# Side-chain edits in a minibinder against a TfoX N-terminal domain

The target is a TfoX N-terminal domain-containing protein from Planctomycetia, possibly a single domain of it.

Target sequence: MAYDELLARRVRPFLAGYPGFSEKRMFGGIAYFLDGNWCIGIFKESMVVRVGLEDYEAALQEPHVTPFGSEGRTMRGWVMVDPLGLEDLPAVRAWVERGAAFVETLPPKE

Starting binder sequence: DDEKLDFIIDTLEANPDQFYDYFKGLLKSVSKERRKEIKEKFRKRYEKTEDKEAKKALKKLINQ

Modelled complex:
């Protein structure tokens, strides 16, 4: 399968109670949205987190974090957290809440 | 590998205005051969998606 379903089960409860929560299965993963804004993704065993431009450089300095992107081109404001940064539930929660805190500053989308 | 690229392409369908500039730049930065391959992925998505804004963004990228 294209993504770690166990990681998805750990992530979803932290987001499911938000107004406007939705999820979408996609090629290669799953994406979680708050009021139409992409917040968290799961690609294979890694978690994609939208931290925004202000938090981006600080987030990249955390252990087990790399830029998110393809073909050598990064999506600034997004980071990828590798499995070693997601070893326990508090670590997963902290990253999910970091992404949700940013996304809640955005206007709702449809 | 193409799996990560396919995952990122799906972000366009979900948030077309937000990610259009990223893919526009990506197409300019890859080889001609890779550009053709990526555009074909956009064409396949264009045929499947019903979202008007996603179709508009994909059409622009295909014709770039």

All structures and binding effects described here are computed rather than measured, and may be mistaken.

## The target loop from F68 to M75

The first variant combines I8M and V30I. Binder I8, in helix 1, rests on target F68, G69 and S70, while V30, in a loop, meets target E71. The pair is predicted to be helpful and enters the parent sequence. M8 keeps the same partners, I30 only grazes E71, and binder F7 newly reaches target V48. Flexible methionine may let the helix settle differently, but neither edit is isolated.

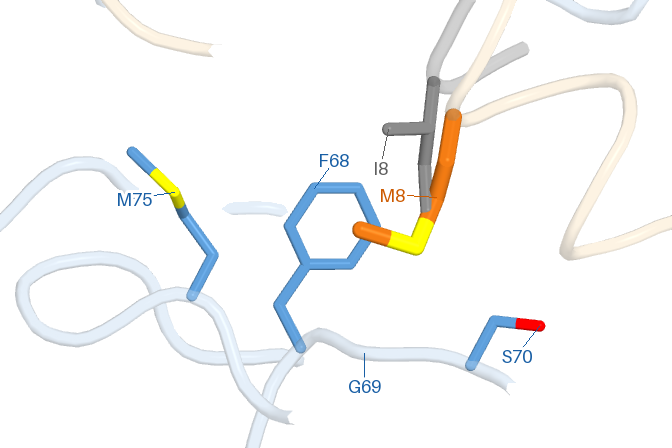
I8M beside target F68, G69 and S70, with the old side chain gray, the new one orange and target residues blue. The close-ups each come from a single predicted structure, whose polar contacts are dashed; the description keeps to bonds found in a majority of the models.

Next come L5K and Y22D. Binder L5 hardly meets the target, whereas Y22, in helix 2, lies against target R73, T74 and M75 and hydrogen-bonds to the backbone of S70 and R73. By the model, this variant is far less likely to bind. No reliable pose emerges, plausibly because a short, charged aspartate cannot replace the ring.

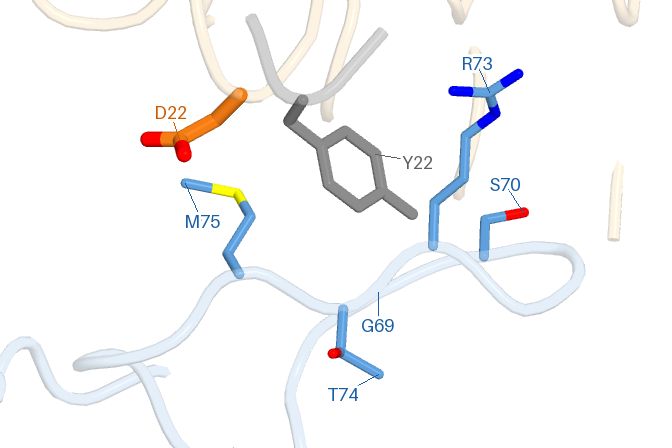
Y22D near target S70, R73, T74 and M75.

Y22H alters the same tyrosine, alongside D1Q at a binder terminus that brushes target K44. These edits are predicted to be harmless, and the parent sequence stays. H22 loses the hydrogen bonds but still covers target R73, T74 and M75, suggesting that a flat ring matters more than those bonds.

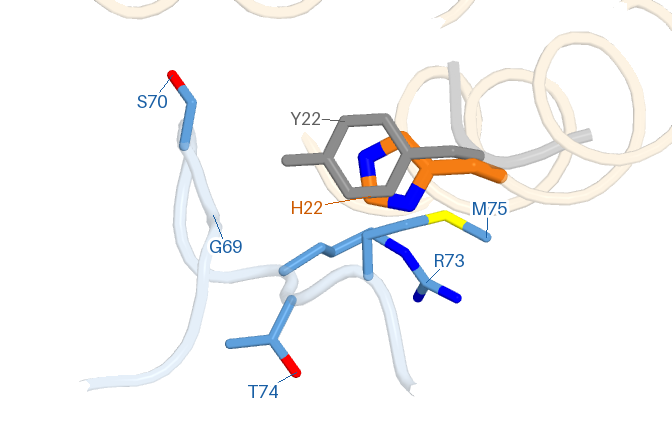
Y22H with target R73, T74 and M75.

M8I restores isoleucine against target F68, G69 and S70, while Q18E replaces a helix 2 residue hydrogen-bonded to target R50. The model finds binding about as likely as before, so neither is retained. I8 keeps those contacts, and E18 forms salt bridges with target R50 and K109. Binder D17 loses its own bridge to K109, which may offset the gain.

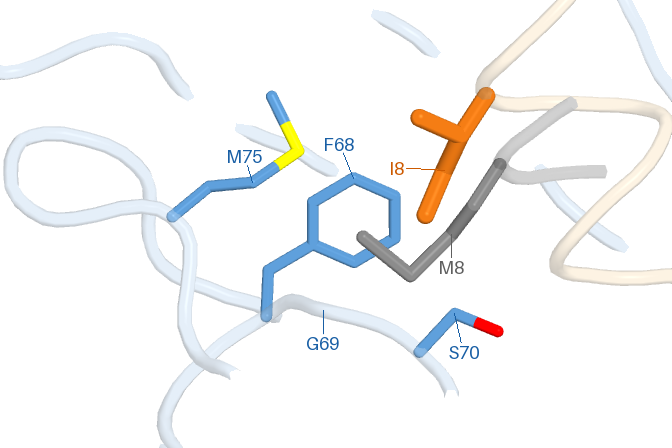
M8I against target F68, G69 and S70.

F19Y, Y22R and R34Y are tried together. Binder F19 nestles against target F68, M75 and W78, Y22 lines the adjacent loop, and R34, in helix 3, pairs with target E71. The set is predicted to be very harmful, and the binder cannot be placed with confidence. A buried hydroxyl, a positive charge near target R73 or the missing salt bridge could each contribute.

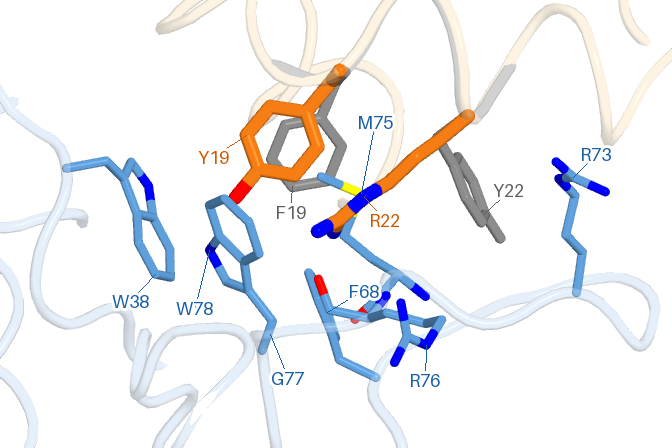
Y22R and F19Y, overlaid on the earlier pose, near target F68, R73, M75 and W78.

## Helix 1 and the surface around target F43

E3D, K4L and D10S all fall in helix 1. Binder E3 forms a salt bridge with target K44; K4 touches target F43 and M80 and bonds to the G69 backbone; D10 bonds to the backbone of target F27 and G28. The combination is predicted to be harmless but is not adopted. D3 preserves the bridge, L4 lies on target F43 and F68, and S10 keeps the F27 bond, so each apparently does enough of the old job.

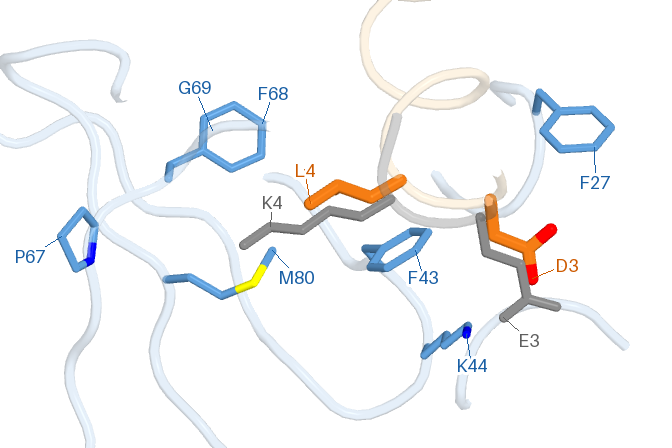
E3D and K4L near target F43, K44, F68 and M80.

Another variant joins K4A and F7L with Y22H. Beside K4, binder F7 sits among target M26, G28, G29, I42, F43, V48 and F68. Binding becomes much less likely, by the model. L7 reaches only target F43 and M80, and A4 makes scant contact. Since H22 was tolerated earlier, an underfilled pocket and the shortened residue 4 are the likelier causes.

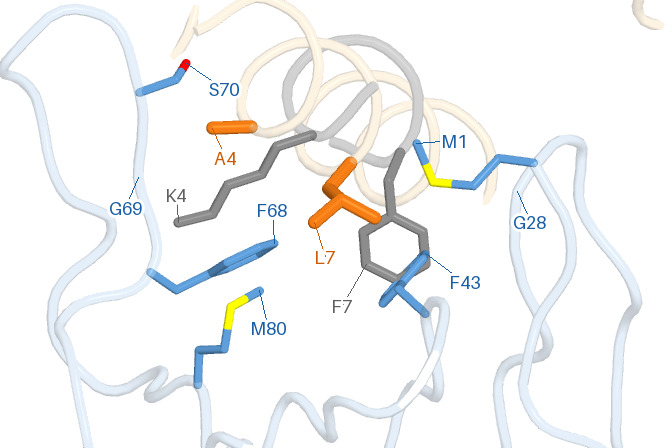
F7L and K4A with target G28, F43, F68 and M80.

## The target backbone at F27 and G28

D10E lengthens the binder aspartate that bonds to this backbone, while L26R and R34W replace binder residues resting on target E71. The edits are predicted to be severely harmful, leaving no dependable pose. Glutamate may overshoot the backbone, and tryptophan cannot form R34's salt bridge, but their effects cannot be separated.

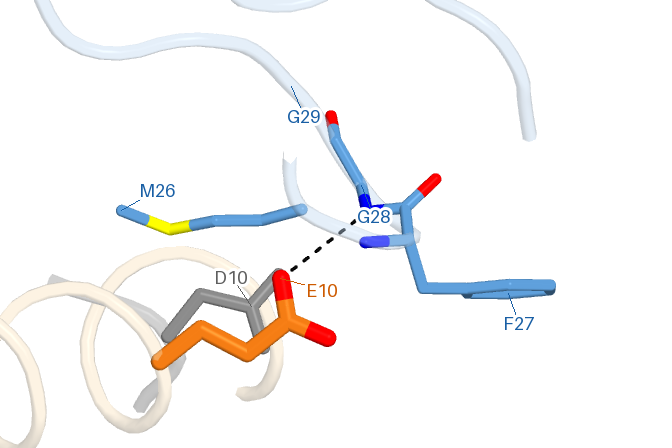
D10E beside target M26, F27 and G28.

D10N removes the charge from that aspartate, and I38L alters a helix 3 contact with target E71. This variant is less likely to bind, by the model. N10 gives up the F27 and G28 bonds, and L38 has no stable partner. Because S10 was tolerated and kept the F27 bond, losing that bond may matter more than losing the charge.

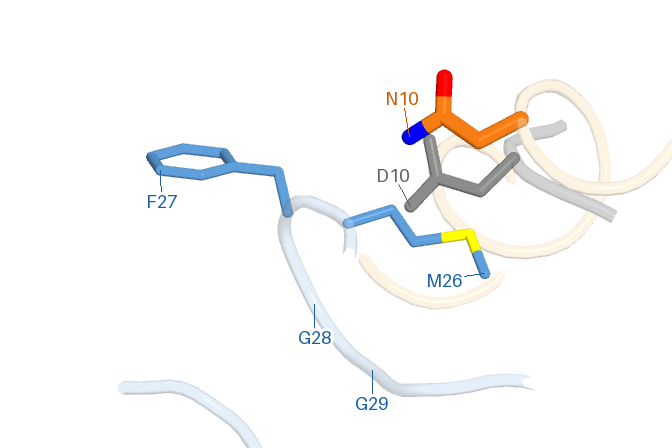
D10N beside target M26, F27 and G28.

F7V, D10H and L26N change the binder's pocket-filling ring, its backbone-binding aspartate and a leucine on target E71. Together they are predicted to be highly harmful. The pose is too uncertain to yield contacts, though valine would probably leave much of the pocket empty, and histidine may crowd the F27 backbone.

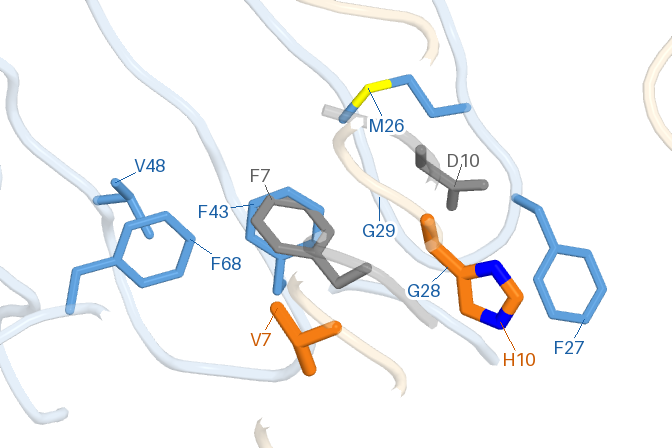
F7V and D10H among target M26, F27, F43, V48 and F68.

## The region around target E71

Y22E and L26H replace the helix 2 residues that cover target R73 to M75 and touch E71. The model makes this binder far less likely to bind and finds no convincing placement. Every variant with a charged residue 22 fares similarly, consistent with a preference for a ring, although each carries other edits.

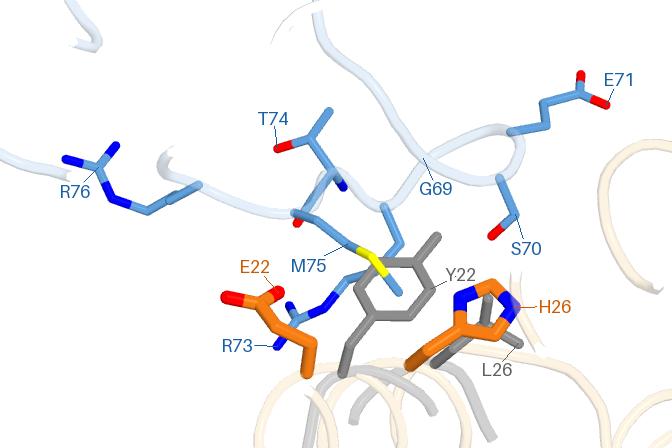
Y22E and L26H near target E71, R73, T74 and M75.

D1N accompanies L26N and R34Q. Binder D1 only skims target K44, while L26 and R34 both contact target E71. The variant is predicted to be harmful. N26 drifts to marginal contact with target S70 and R73, and Q34 has no steady partner, so the loss probably reflects a weaker hold on E71.

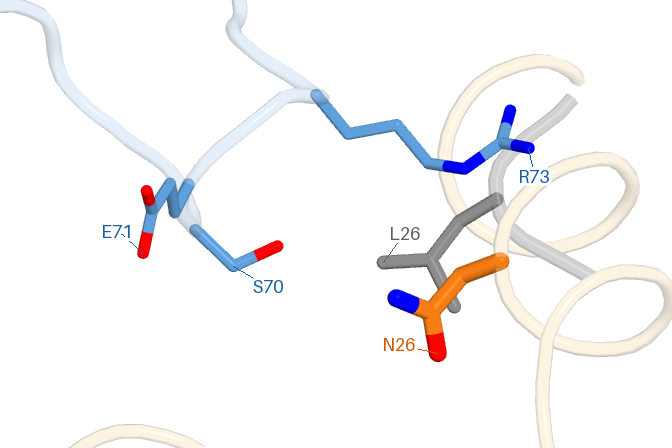
L26N near target S70, E71 and R73.

## The flanks and center of helix 1

E3D returns with T11A and E13D. Binder E3 pairs with target K44, T11 touches target W38, and E13 has no consistent partner. By the model, the variant is more likely to bind, and it becomes the parent sequence. D3 keeps its bridge and adds target F27, D13 pairs with target K24, and both A11 and binder F19 touch W38. The smaller alanine may allow closer seating, though no single edit can be credited.

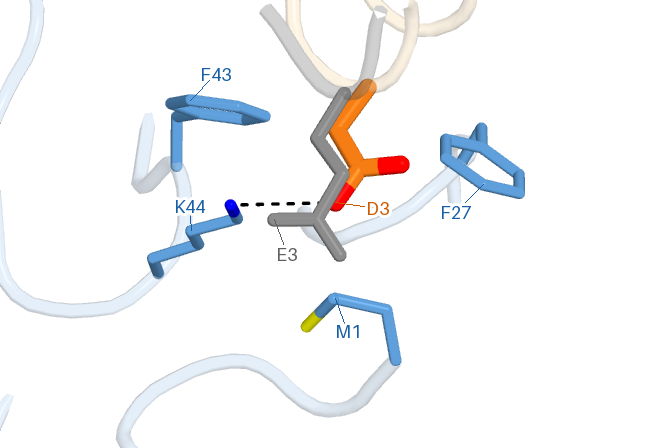
E3D with target F27, F43 and K44.

M8R, G25L and L26Y are then combined. Binder M8 lies on target F68 and G69, G25 barely reaches target R73, and L26 meets target E71. These edits are predicted to be strongly harmful, and no trustworthy complex results. Charge against F68, or added bulk along the target loop, could be responsible.

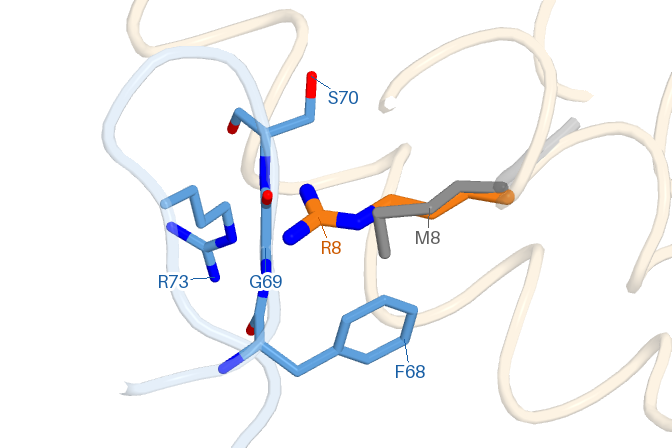
M8R, overlaid on the earlier pose, near target F68, G69 and S70.

D6L, N15D and E50D follow. Binder D6 rests on target F27, loop residue N15 lies loosely near target F33, G36, W38 and K109, and E50 makes no lasting contact. The set is predicted to be helpful, and all three edits join the parent sequence. L6 offers F27 a nonpolar surface and D15 forms a salt bridge with K109; either could explain the gain, while D50 stays clear of the target.

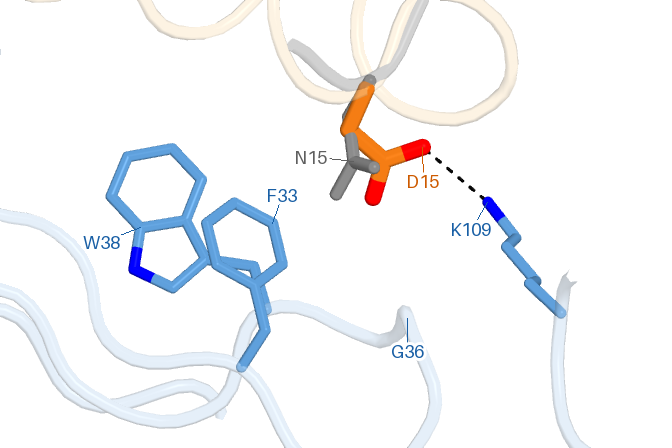
N15D near target F33, G36, W38 and K109.

K4R, F7L and A11F replace the binder lysine on target F43 and M80, the phenylalanine in the pocket and the alanine on target W38. The result is much less likely to bind, by the model, and is set aside. R4 touches only G69, L7 only F43, and F11 remains on W38. Leucine again seems to underfill the pocket, and the bulky F11 may hold the helix away.

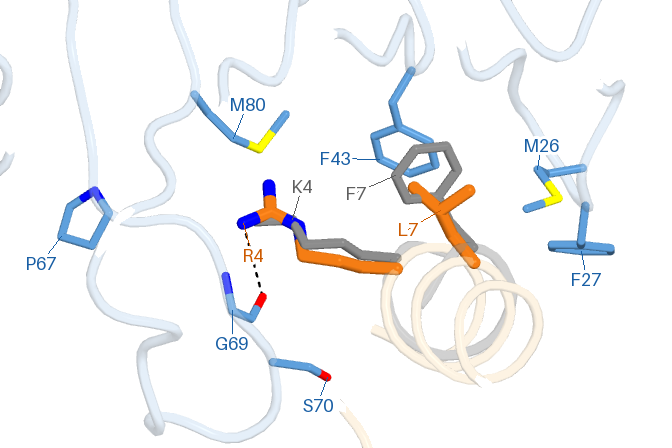
F7L and K4R near target M26, F43, G69 and M80.

## The interface as a whole

The best design carries E3D, D6L, I8M, T11A, E13D, N15D, V30I and E50D. By the model, it is far more likely to bind than the starting binder, and its interface is confidently placed.

Final binder sequence: DDDKLLFMIDALDADPDQFYDYFKGLLKSISKERRKEIKEKFRKRYEKTDDKEAKKALKKLINQ

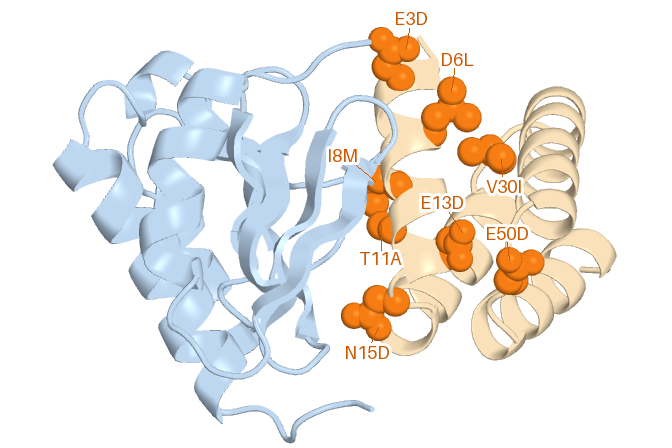
The final complex, with the target pale blue, the binder pale orange and side chains that differ from the start as orange spheres.

The predictions favor an aromatic core: binder F7 in the pocket lined by target M26, W38, I42, F43, V48 and F68; F19 against target W38, M75 and W78; and tyrosine or histidine at position 22 over target R73 to M75. Around it, they favor nonpolar binder residues at 6 and 8, facing target F27 and F68, a small one at 11, and aspartate or serine at 10 to bond with the target F27 backbone.

At the rim, the preferred designs place binder acids at 3 and 15 opposite target K44 and K109, and keep L26, R34 and I38 on target E71. Because edits always come in groups, the warnings are inferences: avoid shrinking F7, putting a charge at 8 or 22, crowding positions 10 and 11, or giving up the contacts with E71.